Editing a nanobody against a UPF0122 protein

The surface covered by this nanobody was a largely helical face of CVV04_02905, a UPF0122 protein from Firmicutes bacterium HGW-Firmicutes-9. Aromatic side chains near the target's N-terminus joined methionine and leucines from later in the chain to form a hydrophobic patch, with charged residues around its rim. All structures and outcomes here come from a computational model, and although plausible, they have not been verified by experiment.

Target sequence: MDRLVELGQLMDWYGAFLTERQRSLVRQYAYEDCSLGEIAEREGISRQAVRDAILTAETELKNMESKLNLIETNEKLRVLIEQLDNTQLNEAQKDLLRQIRELVSEEEDGV

Starting nanobody: QVQLQESGGGLVQAGGSLRLSCAASGNTARIFVMGWYRQAPGKEREFVAAINRLGNTAYADSVKGRFTISRDNAKNTVYLQMNSLKPEDTAVYYCASVPLGYWGQGTQVTVSS

Predicted complex (target, then binder):
Amino acid sequence: MDRLVELGQLMDWYGAFLTERQRSLVRQYAYEDCSLGEIAEREGISRQAVRDAILTAETELKNMESKLNLIETNEKLRVLIEQLDNTQLNEAQKDLLRQIRELVSEEEDGV
Amino acid sequence: QVQLQESGGGLVQAGGSLRLSCAASGNTARIFVMGWYRQAPGKEREFVAAINRLGNTAYADSVKGRFTISRDNAKNTVYLQMNSLKPEDTAVYYCASVPLGYWGQGTQVTVSS
């Protein structure tokens, strides 16, 4: 369960690094909650081949995060922004915080 | 809005070198990762290399040791130095941003045997 949530997050941020084939398999598994057997039937390959392809994709996504730190950096920024927002800020400080949110947080864009 | 413009493609003999550039313009402060992808005729697009704002890099196994990605933050430009080129490196090379998904128009690289 935690693995599927993590895989979905990796897919959200790094899916562009996968082939379309890999994205399709990971989407079915992580977003659509399809079982390996269901995916295998749809794709016309063995359950083990589906599992191996998804594991390969997951390994590649994790390797990207270990090298590029996009998710970790975004989470740290989000936490710091939230902490600052919970303090007493004057109007100039509120405007700076707004500018920081606009520049660095993808979650604020809703995409 | 972000615009990405590739340059530096061309025809080169096997064993040769090329340097691709990708200039970013517009609201570039939101771009954390820029990367290169390539697509040969009849094949899926594949990852080549990426670099983050801090200079950390990632490479596809097929290009490790031959290609080097770098960036110039002052110019908002990312470079791909391609050495020891092989005919299988022939493709259209695209610059892309992550996670926002902006893509350039592509630049053709052709490596003759």

Numbering runs sequentially along each chain and follows no antibody scheme. Each mutant was made from, and compared with, the best design up to that point, called the incumbent.

The first mutant changed Ile51 to Val in CDR2, where the isoleucine only grazed the target's Leu68. The edit was predicted to be neutral, and the starting design stayed. Valine grazed the same leucine, and small contact gains elsewhere came with small losses. The missing methyl group probably contributed little to the interface.

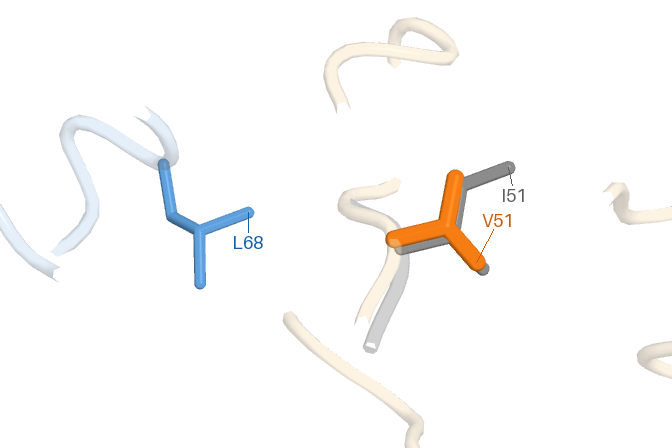
Ile51 to Val beside the target's Leu68, with the old side chain gray, the new one orange and target residues blue. The close-ups each come from a single predicted structure, whose polar contacts are dashed; only those that persist from model to model count as bonds in the text.

In CDR3, Pro99 rested against the target's Trp13 and Leu70, and the edit was Pro99 to Ile. This too was predicted to be neutral and was not kept. Isoleucine held both contacts and reached the target's Glu106, but the binder's Phe32 and Tyr37 lost some packing, which may have offset the extra reach.

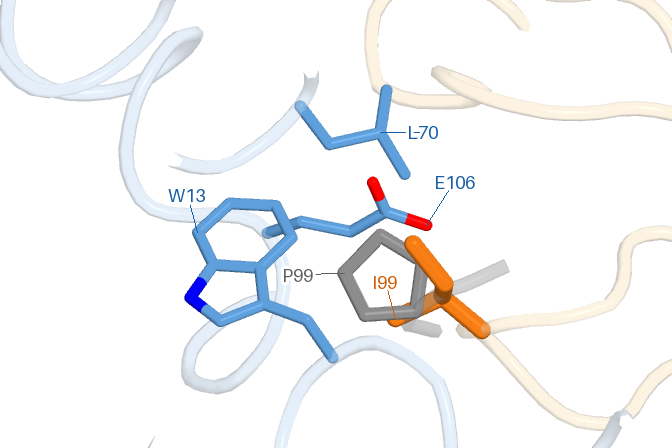
Pro99 to Ile, with the target's Trp13, Leu70 and Glu106.

Pro99 to Val put a smaller branched residue in place of the proline lying on Trp13 and Leu70. The prediction was again neutral, leaving the incumbent in place. Valine touched only the tryptophan, which suggested that neither the proline ring nor its contact with Leu70 was essential.

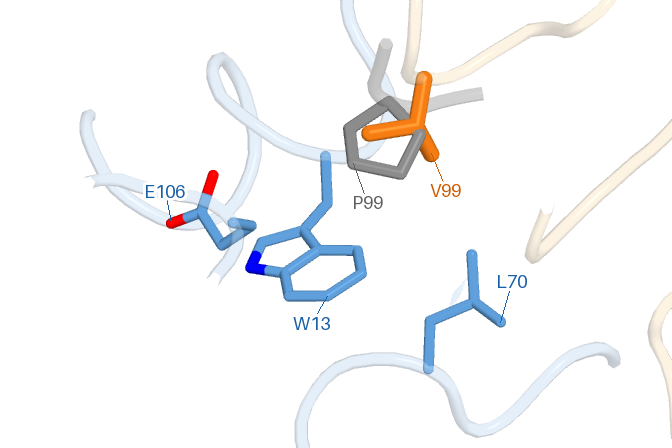
Pro99 to Val, with the target's Trp13, Leu70 and Glu106.

Phe32 to Ala removed a CDR1 ring that lay against the target's Leu70. The model predicted no real change, and phenylalanine stayed. Alanine still reached Leu70, so the useful packing probably came from the part of the residue nearest the backbone.

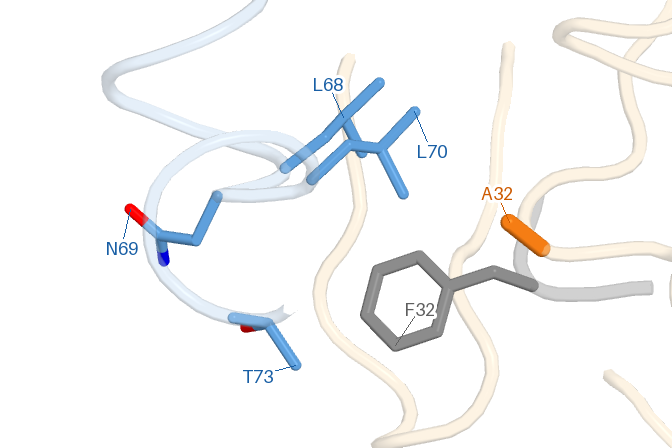
Phe32 to Ala, with the target's Leu68, Asn69, Leu70 and Thr73.

The next mutant combined Asn52 to Leu with Pro99 to Arg. The asparagine, in CDR2, hydrogen-bonded to the backbone of the target's Leu68, while the proline covered Trp13 and Leu70. The pair was predicted to be strongly deleterious and was discarded. No reliable placement of the nanobody emerged, so there were no new contacts to read. Leucine could not have made the side-chain hydrogen bond, and arginine brought a charge to a nonpolar spot; either or both could have been responsible.

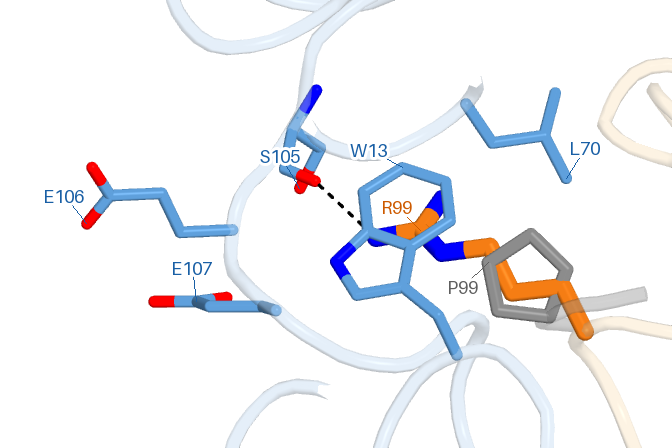
Pro99 to Arg, with the target's Trp13, Leu70, Ser105, Glu106 and Glu107.

Val33 to Ala shortened a CDR1 side chain that leaned on the target's Leu68. This edit was predicted to be beneficial, and the mutant became the incumbent. Alanine sat against Leu70 instead. Around it, the binder's Phe32 gained the target's Trp13, Val98 gained Leu70, and Arg30 formed a salt bridge with Glu106. The smaller residue probably let CDR1 and CDR3 settle closer to the hydrophobic patch.

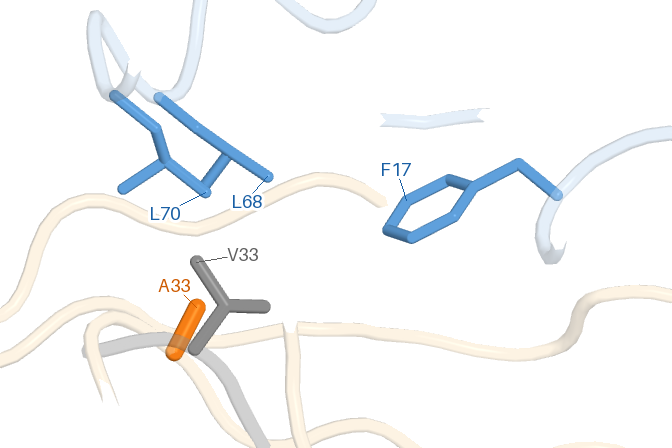
Val33 to Ala, with the target's Phe17, Leu68 and Leu70.

With Ala33 in place, Pro99 touched just the target's Trp13, and Pro99 to Met was tried. Its predicted effect was neutral, so proline remained. Methionine kept the tryptophan contact and the binder's Val98 reached Tyr14, but the new salt bridge and Phe32's packing on Leu70 disappeared. As with isoleucine and valine, one nonpolar cover for Trp13 seemed about as good as another.

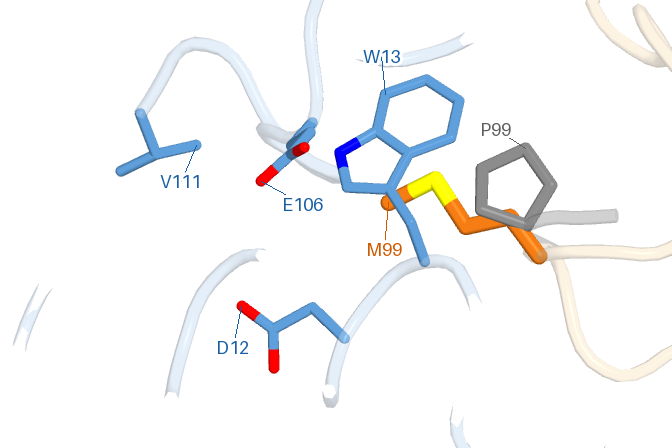
Pro99 to Met, with the target's Asp12, Trp13, Glu106 and Val111.

Ala50 to Asn altered a CDR2 residue whose methyl group met the target's Phe17. The change was predicted to be severely deleterious and was dropped. The model could no longer position the nanobody with confidence. A larger, polar amide probably had neither room nor hydrogen-bonding partners against that aromatic ring.

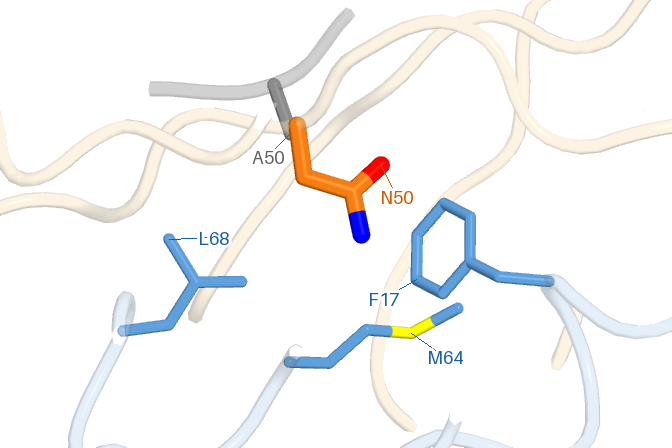
Ala50 to Asn, with the target's Phe17, Met64 and Leu68.

Leu100 to Gly removed a CDR3 side chain that merely brushed the target's Glu106. The outcome was predicted to be neutral, and leucine was retained. Glycine made no consistent contact, while the binder's Glu44 picked up a hydrogen bond to the target's Thr19. Position 100 appeared to lie outside the working interface.

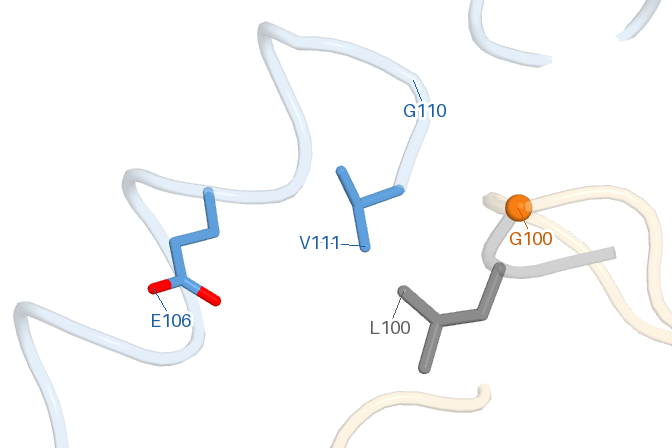
Leu100 to Gly, with the target's Glu106, Gly110 and Val111.

Also in CDR3, Val98 bridged the target's Phe17 and Leu70, and the edit was Val98 to Met. The model predicted a neutral result, and the incumbent stood. Methionine touched the same residues, so its added length apparently found nothing new to cover.

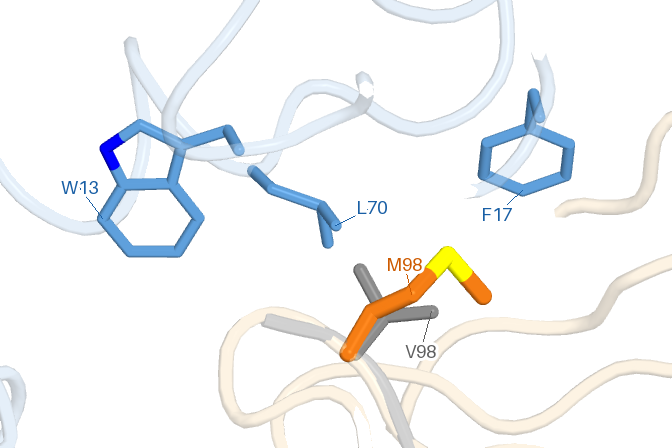
Val98 to Met, with the target's Trp13, Phe17 and Leu70.

Phe32 to Lys and Val98 to Leu were then made together. The phenylalanine had been lying on the target's Trp13 and Leu70, and the valine on Phe17 and Leu70. The combination was predicted to be beneficial, and both edits were carried forward. Lysine preserved the packing, presumably through its aliphatic stem, and added a hydrogen bond to the backbone of the target's Leu103. Leucine kept valine's contacts and extended to Tyr14. The binder's Trp103 also met the target's Ala16, although Arg30 lost its salt bridge to Glu106. The new hydrogen bond and fuller coverage of the aromatic patch were both plausible causes, but neither edit was tested alone.

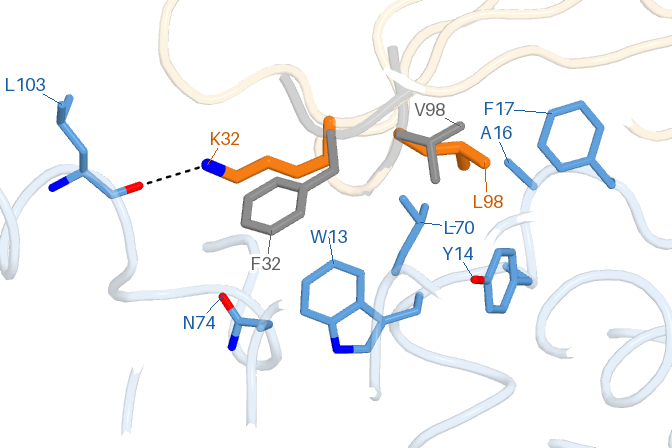
Val98 to Leu and Phe32 to Lys, with the target's Trp13, Tyr14, Ala16, Phe17, Leu70, Asn74 and Leu103.

Ala33 to Ser added a hydroxyl to the residue resting on the target's Leu70. It was predicted to be deleterious, and alanine stayed. Serine touched the same leucine, so the contacts alone did not explain the loss. Burying a polar group against a hydrocarbon side chain was the likely cost. Taken with the earlier valine, this suggested that the site wanted something both small and nonpolar.

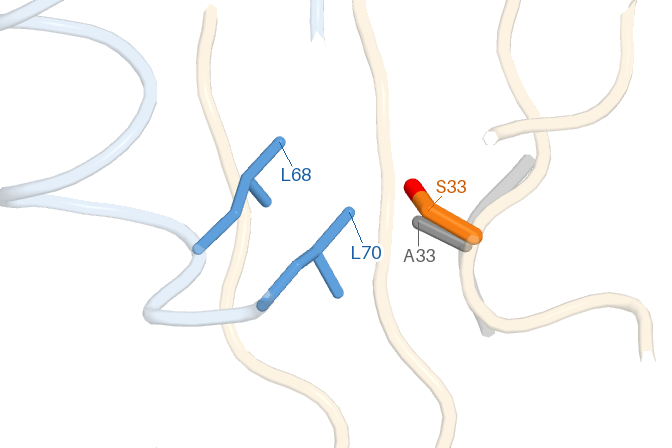
Ala33 to Ser, with the target's Leu68 and Leu70.

Another mutant paired Ala33 to Ser with Leu98 to Phe, replacing the alanine on the target's Leu70 and the leucine spanning Tyr14, Phe17 and Leu70. The prediction was deleterious, and neither edit was kept. Serine still met Leu70, but phenylalanine retained only Phe17, and the binder's Trp103 left Ala16. The rigid ring may have fitted poorly, though serine had been unfavorable by itself and could have accounted for the result.

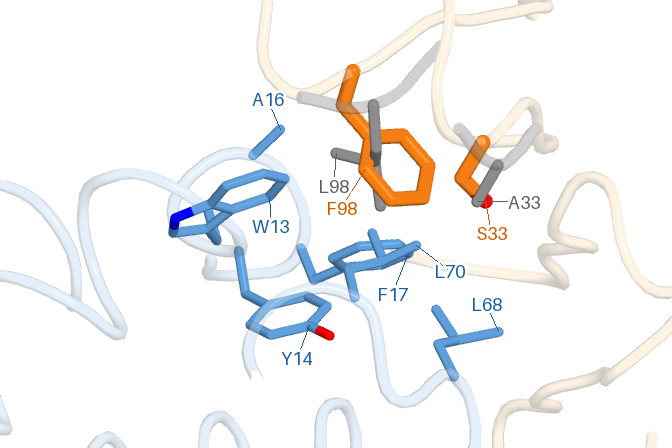
Leu98 to Phe and Ala33 to Ser, with the target's Trp13, Tyr14, Ala16, Phe17, Leu68 and Leu70.

Ala58 to Tyr enlarged a CDR2 residue that touched the target's Lys67 and Leu68. The model predicted this to be beneficial, and the mutant took over as incumbent. Tyrosine lay along the helix, adding packing against Glu60, Asn63 and Met64 and a hydrogen bond to Glu60. Elsewhere, the binder's Arg45 bonded to the backbone of the target's Ala16 and Leu18, Ala96 met Phe17, and the binder's Lys64 no longer sat close to the like-charged Lys67. A broad ring with a polar tip probably suited this partly nonpolar, partly charged helical face.

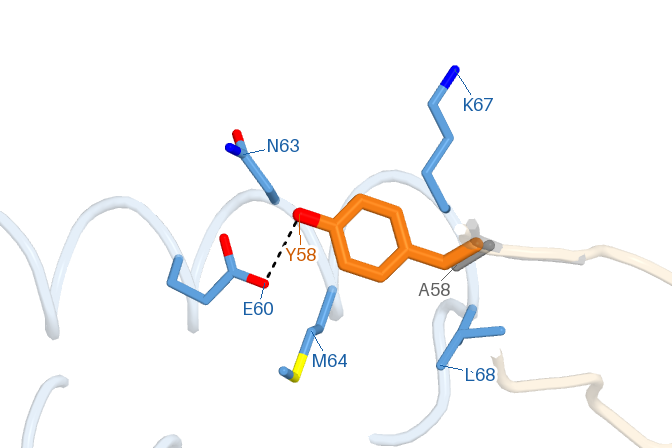
Ala58 to Tyr, with the target's Glu60, Asn63, Met64, Lys67 and Leu68.

Arg30 to Gly was combined with Tyr58 to Ile. The CDR1 arginine made a salt bridge and a backbone hydrogen bond with the target's Glu102 and leaned on Leu103, while the tyrosine covered the helix from Glu60 to Leu68. Together the edits were predicted to be deleterious, and the incumbent held. Glycine had no lasting contact, and isoleucine kept Asn63, Lys67 and Leu68 but lost Glu60 and Met64. The mutant had probably weakened both edges of the interface, though the cost could not be divided between the edits.

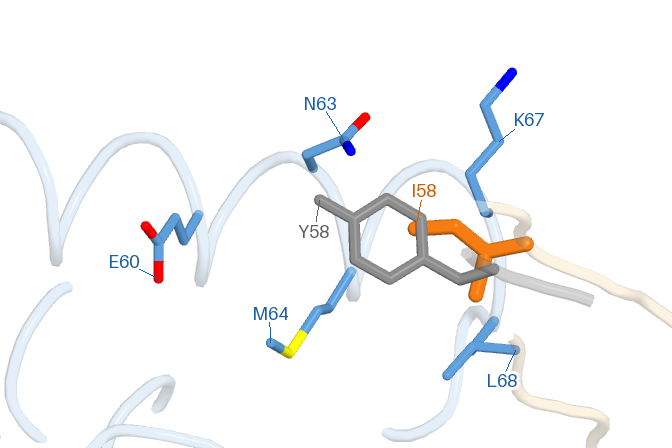
Tyr58 to Ile, with the target's Glu60, Asn63, Met64, Lys67 and Leu68.

Ile51 to Trp introduced a bulky ring where isoleucine scarcely reached the target's Leu68. The predicted effect was strongly deleterious, and the edit was rejected. Tryptophan made the same marginal contact, which offered no explanation. This position usually points into a nanobody's core, so tryptophan may have distorted CDR2 where the smaller valine had been accommodated.

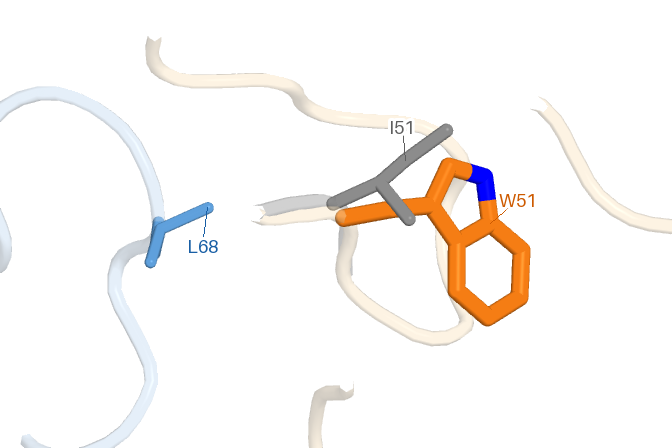
Ile51 to Trp, beside the target's Leu68.

The best design overall carried Phe32 to Lys, Val33 to Ala, Ala58 to Tyr and Val98 to Leu. It was predicted to be a large improvement on the start, with a confidently modelled interface.

Final nanobody: QVQLQESGGGLVQAGGSLRLSCAASGNTARIKAMGWYRQAPGKEREFVAAINRLGNTYYADSVKGRFTISRDNAKNTVYLQMNSLKPEDTAVYYCASLPLGYWGQGTQVTVSS

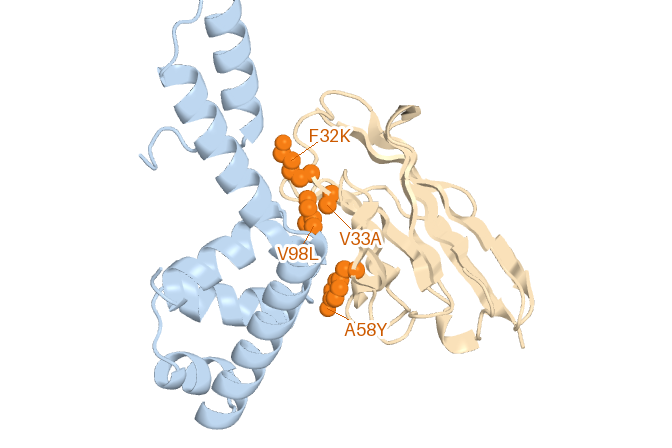
The final complex, with the target pale blue, the binder pale orange and side chains that differ from the start as orange spheres.

The predictions favored close, nonpolar coverage of the target's Trp13, Tyr14, Phe17 and Leu70. On the binder, that meant alanine at 33 and 50, a medium aliphatic residue such as leucine at 98, and any of several nonpolar residues at 99, supported by the framework's Tyr37 and Phe47. At the rim, they favored side chains that could both pack and hydrogen-bond, most clearly Tyr58 reaching the target's Glu60. The best design also held the target's Glu102 with Arg30, and the backbones of Leu103 and Leu68 with Lys32 and Asn52, although none of these was tested in isolation. Position 100 mattered little. The predictions argued against polar groups at 33 or 50, extra bulk at 33 or 51, and combining the loss of Asn52 with a positive charge at 99.